Q: How does a nanobody hold a mostly helical surface where leucines and aromatic rings lie among charged side chains? The target is an HTH araC/xylS-type domain-containing protein from Weeksellaceae, possibly just one domain of it.

Target: MSSDIFSLQKSETHQKNIRCIRRKLKTNPPIAPVQTLEILPPANPIPDKKIYDEILQKLETFEAELGFTEKGITLKKLSEKLDTNSKYLSQVINEKKNISFSKYIAELRINYITQLMYNDKKILNLTVESLAEKCGIPSRQNFSDLFLEINGIRPTDFIKNEKKNKNITNV

Starting nanobody: QVQLQESGGGLVQPGGSLRLSCAASGTDLSVGTPGWYRQAPGKERELVASIIYDGRLHYAESVEGRFTISRDNVKNTLYLQMNSLKPEDTAMYYCRDNTEGSWGQGTQVTVSS

Computed backbone of the complex, before any changes:
């Protein structure tokens, strides 16, 4: 079945996208979205430094504990959990990450499940619906769309290529 | 069935060092998000250090620069090197696999003042 590697333009595009994903994962930090904008003034006032640092530390703990895999996270709910207000939380996320709250959560969820799929063969045997649930995205269709948007490849195609790559390494 | 077994706690003088170990079975720490938590008497359990799913290291502000988290993927064991220990570090220390949500039984660290 090695002819599939040479006969499909989609296959070459998927391989490029997979190599990009592997490079991002090997460098450890999630790759931030490309920001083509120059340095601009913040859209909203930044909280004073003490409050900013407290929120940032709470966000780092939230990420470390996989809090983003909980279903139904909203800016309001998270701000309540972190004992802060939605305006401050949004400002910290926008300033530190250069993205909206919803994009921040989506990227955490997709990057997390992508890393699991790369590292753990058992994860590759889950259904797309189960992968969506595992990272906290309630809709299979929304998961597939976000995965494509962030990774440049659909989950099913990523799984197929990861299974093939692991088999190729045997010889 | 996930099992996490902590060891390496004990009594130490301020400024001393300890190395905690957590042997894991039933889960693979190399693909998870393992971490160390601690609970001092009368306080809630708090995250001390973790290895995040993307390989980044996270430390609580109170221990940064003094503690070092690491793992041995061959032994499936998580470590916490604790240097420059303070009385405030006295607590029960727990290993956790955040991917599975499993806890160890804990190991006591006491820093006598």

A: It has to cover the greasy patches while giving nearby polar groups partners. All structures and outcomes here are computed predictions about the interface, not measurements. Numbering runs sequentially along each chain, without an antibody scheme.

Q: Would Y53→M, in the binder's CDR2, tighten or loosen the predicted grip?

A: Loosen it greatly. Y53 rests against the target's L66, F68, Y112 and Q115, whereas with methionine no reliable binding position emerges. A flexible chain probably cannot replace the broad ring in this partly aromatic patch.

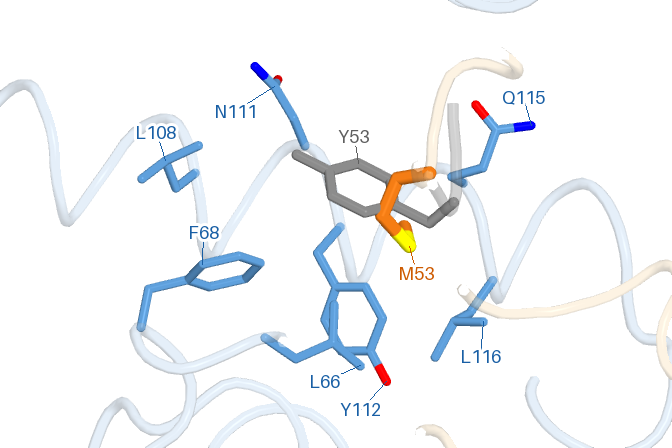
Y53→M on the earlier pose near target L66, F68, Y112 and Q115, with the old side chain gray, the new orange and the target blue. Throughout, dashed lines are the polar contacts of just the one model drawn; some don't hold up in repeat predictions, and the text doesn't count them.

Q: Would Y53→N + D54→N disrupt modelled binding?

A: Yes, severely, leaving no trustworthy pose. The ring goes again, along with the CDR2 aspartate beside target P30. Losing the ring could suffice, but the effects cannot be separated.

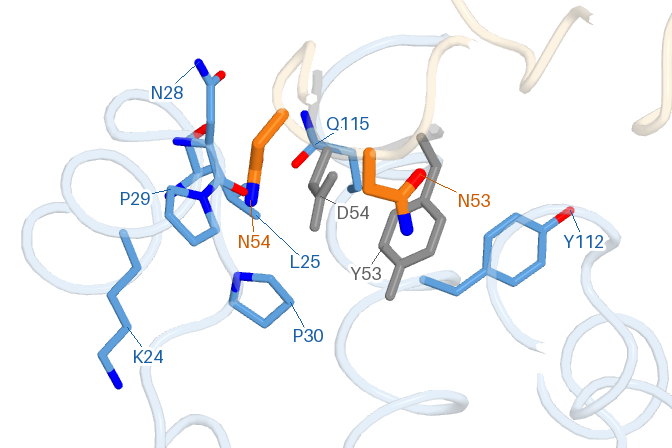
Y53→N + D54→N on the earlier pose, near target P30, Y112 and Q115.

Q: Would T33→M + D54→Q make the binder better?

A: Probably not; it looks far worse. T33 in CDR1 originally touches target L66, and D54 touches P30. With longer side chains at both, the complex becomes uncertain, perhaps through crowding at either spot.

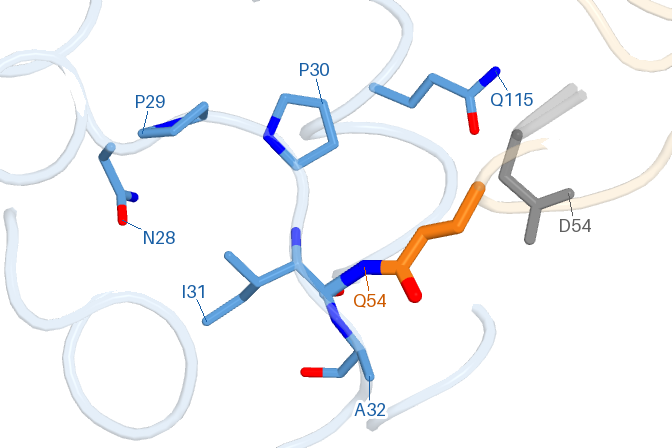
D54→Q near target N28, P29 and P30.

Q: Does N98→G, in CDR3, push predicted affinity up or down?

A: Neither direction, it seems. Asparagine only grazes target A64, E65 and L66, and glycine only grazes L66, Y112 and L116. Gains elsewhere, including a backbone hydrogen bond from binder G32 to target Q115, may offset losses such as the bond from binder Y37 to target E65. The starting design stays.

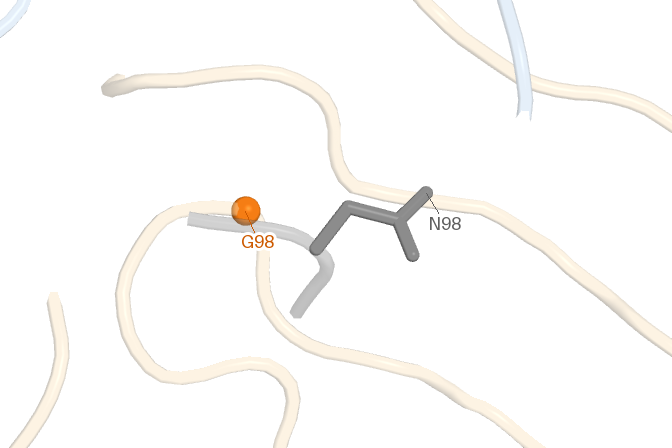
N98→G with the old binder laid onto the new pose and no target residue close enough to draw.

Q: Is S50→Q worth pursuing for binding?

A: No, it is predicted to bind far worse. This CDR2 serine just brushes target A64, and glutamine leaves no dependable pose. There may be room only for something small.

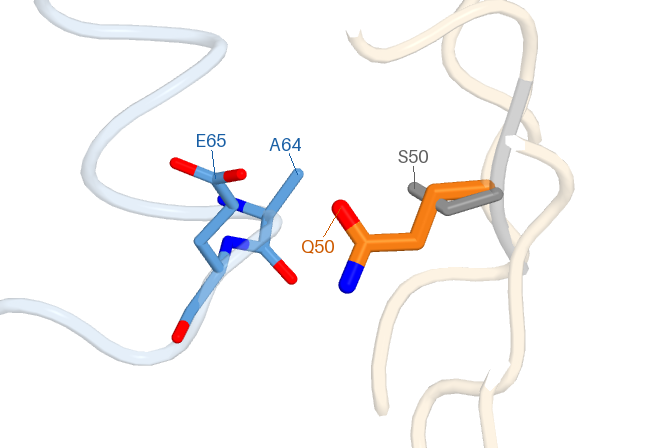
S50→Q on the earlier pose, beside target A64 and E65.

Q: Would Y59→N tighten or loosen the modelled grip?

A: Loosen it. This CDR2 position goes from slight contact with target Q57 to a backbone hydrogen bond with it, but the binder shifts and its R56 leaves target P29. The tyrosine may help maintain the original seating.

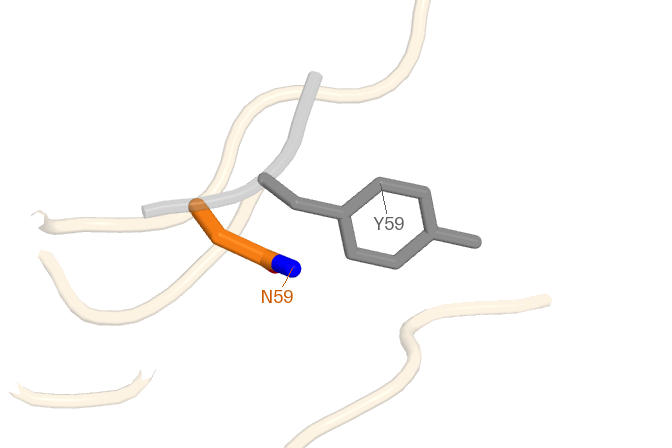
Y59→N, with no target residue close enough to draw.

Q: Would N98→Q + G101→K disrupt predicted binding?

A: No, it enhances it, making this the best design so far. In CDR3, Q98 lies against target E65 and L66 and hydrogen-bonds to the A64 backbone, plausibly thanks to its extra reach. K101 skims target T69, where glycine has no steady contact. Neither change can take sole credit.

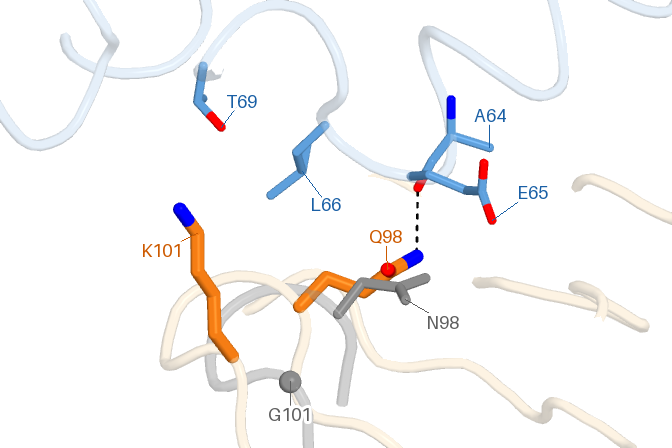
N98→Q + G101→K near target A64, E65, L66 and T69.

Q: Would V31→F + T99→D improve on that?

A: Probably, yes, so both carry forward. F31 in CDR1 meets target N119 and D120, as valine does. In CDR3, position 99 trades contact with target L116 for a hydrogen bond and close contact with Y112, plus a backbone hydrogen bond to K134. Binder E100 also gains a salt bridge to K134. Aspartate seems suited to a hydroxyl donor near a positive charge, though phenylalanine may contribute too.

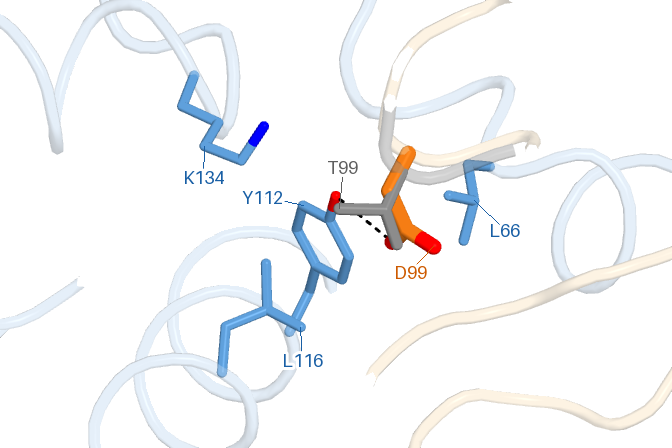
T99→D among target L66, Y112, L116 and K134.

Q: Does P34→Q, in CDR1, push computed affinity up or down?

A: Up, and it joins the best design so far. Neither residue steadily touches the target, so the effect looks indirect, perhaps from freeing the backbone of proline's ring. Binder D28 gains a salt bridge with target K122, and binder S50 hydrogen-bonds to the A64 backbone. Meanwhile, binder Q98 loses its bond there, and binder L47 leaves target A64 and E65.

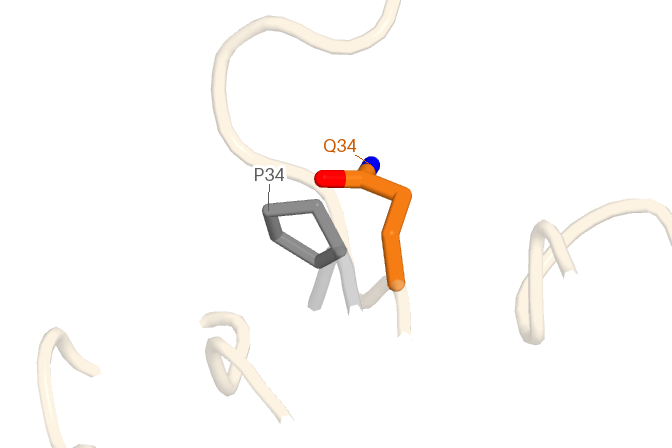
P34→Q, with no target residue near enough to show.

Q: Is D99→Y worth pursuing for binding?

A: No, predicted binding is far worse. Instead of bonding to target Y112, tyrosine reaches L116, I123 and K134 and hydrogen-bonds to D120. The binder shifts, separating its D28 from target K122 and its F31 from D120. The bulky ring apparently wins contacts at the expense of the overall fit.

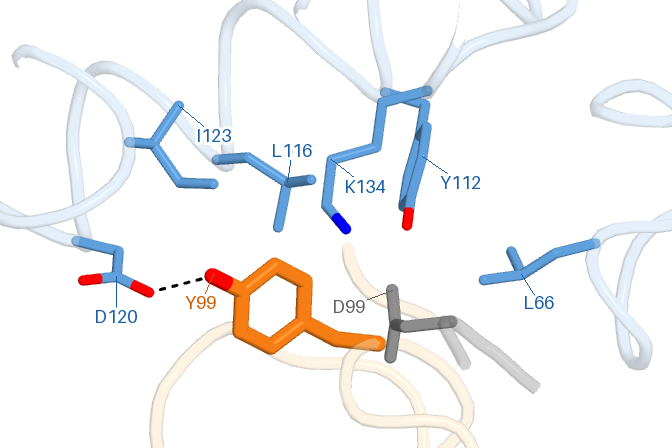
D99→Y among target Y112, L116, D120, I123 and K134.

Q: Would T33→I + D99→E tighten or loosen the expected grip?

A: Loosen it greatly. I33 still touches target L66, and E99 keeps the Y112 hydrogen bond while adding contact with L116. However, binder D28, F31 and S50 lose their links to target K122, D120 and A64, respectively. Extra bulk at either position may displace the loops.

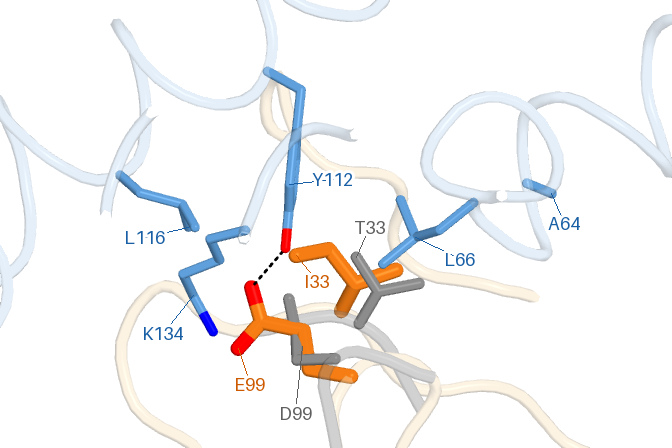
T33→I + D99→E near target A64, L66, Y112 and L116.

Q: Would F31→Y + D99→N disrupt modelled binding?

A: Yes, it weakens. Y31 still meets target N119 and D120, and N99 still bonds to Y112, but binder D28 loses its bridge to target K122. The added hydroxyl or the missing charge could be responsible; the local contacts do not settle it.

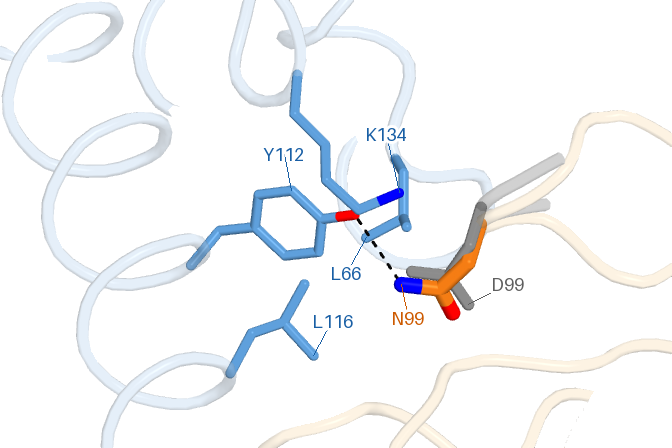
D99→N near target L66, Y112, L116 and K134.

Q: Would D28→S + K101→E make the binder better?

A: Probably not; it looks worse. In the best design so far, D28 in CDR1 pairs with target K122, and K101 with target E70. Neither replacement holds a steady contact, and binder F31 leaves target D120. Lost charge pairing is a likely cause, and E70 may also repel the new glutamate.

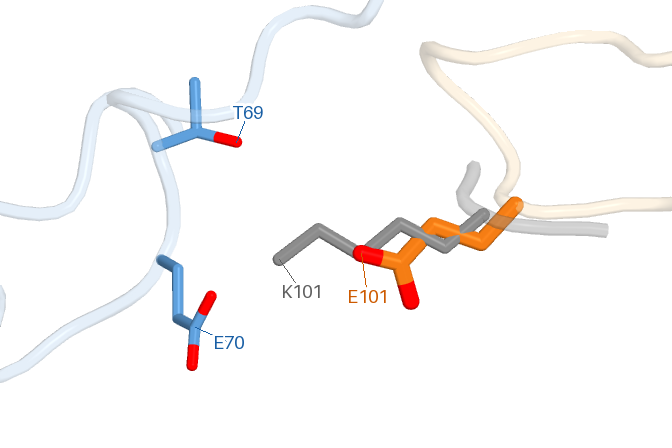
K101→E near target T69 and E70.

Q: Does D99→T push predicted affinity up or down?

A: Down. Threonine loses the hydrogen bond to target Y112 and only brushes it, L66 and K134. Binder Q98 regains its bond to target A64, but F31 slips from D120. This lone reversal supports a contribution from aspartate itself.

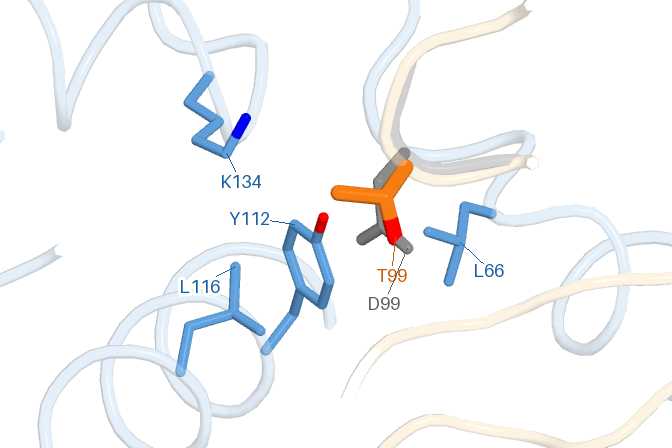
D99→T among target L66, Y112, L116 and K134.

Q: Is I52→L + K101→T worth pursuing for binding?

A: No, it is expected to bind far worse. L52 in CDR2 still touches target A64, but T101 loses the E70 salt bridge. Although binder D99 gains a bridge to target K134, Y37 loses its hydrogen bond to target E65 and Q98 its contact there. Altered shape, lost charge or both may be to blame.

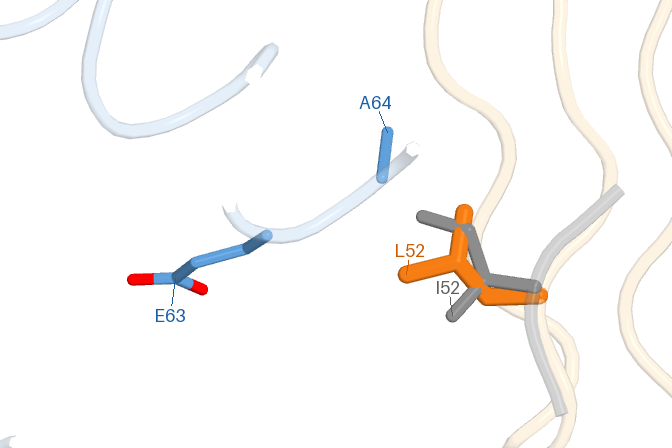
I52→L beside target E63 and A64.

Q: Would S50→E + R96→K tighten or loosen the predicted grip?

A: Loosen it greatly, with no convincing pose remaining. S50 bonds to the target's A64 backbone, while R96 in CDR3 only grazes E65. Glutamate brings bulk and negative charge to an acidic stretch, echoing the poor result with glutamine at 50, though the lysine may also matter.

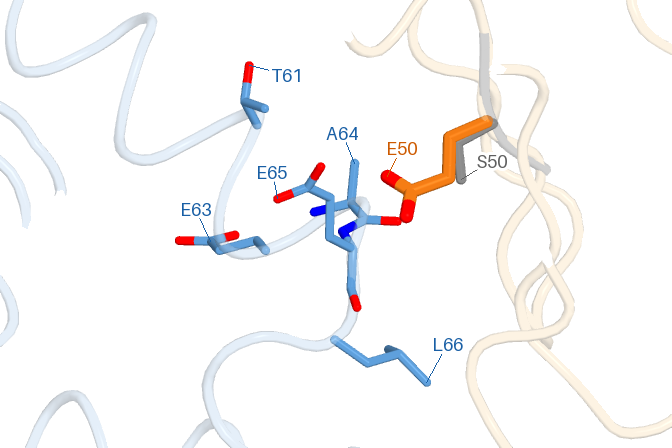
S50→E on the earlier pose, near target E63, A64 and E65.

Q: Which design comes out best overall?

A: The one carrying V31→F + P34→Q + N98→Q + T99→D + G101→K. It is predicted to bind far better than the start, with a confidently modelled interface.

Final nanobody: QVQLQESGGGLVQPGGSLRLSCAASGTDLSFGTQGWYRQAPGKERELVASIIYDGRLHYAESVEGRFTISRDNVKNTLYLQMNSLKPEDTAMYYCRDQDEKSWGQGTQVTVSS

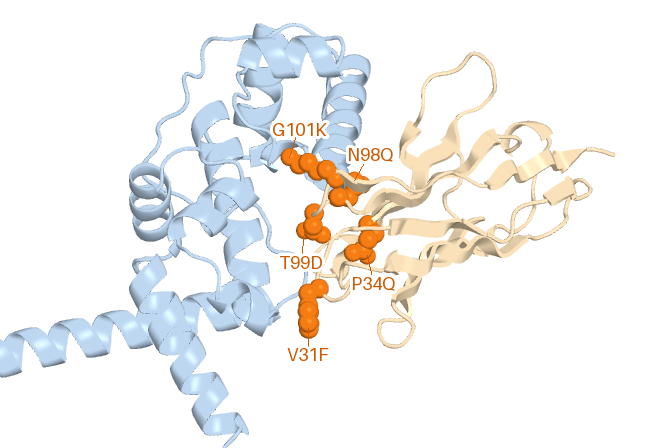
The whole final complex, with the target pale blue, the binder pale orange and the changed side chains as orange spheres.

Q: What does this target want from a binder?

A: The predictions favor an aromatic ring at binder position 53 against target L66, Y112 and Q115, and a small hydrogen-bonding serine at 50 beside A64. Binder T33, Y37, I52, H58 and Q98 cover the rest of the target's E60 to L66 stretch, while F31 meets N119 and D120. Position 99 does best with a short, acidic side chain that bonds to Y112. Complementary charges pair binder D28 with target K122 and binder K101 with target E70, and glutamine is preferred to proline at 34.

The predictions argue against removing the ring at 53, replacing Y59 with asparagine, or enlarging 50 or 99. Enlarging 33 and removing those charge pairs also look unfavorable, though that evidence comes only from combined changes. A new contact is of little apparent value if it unseats the rest of the binder.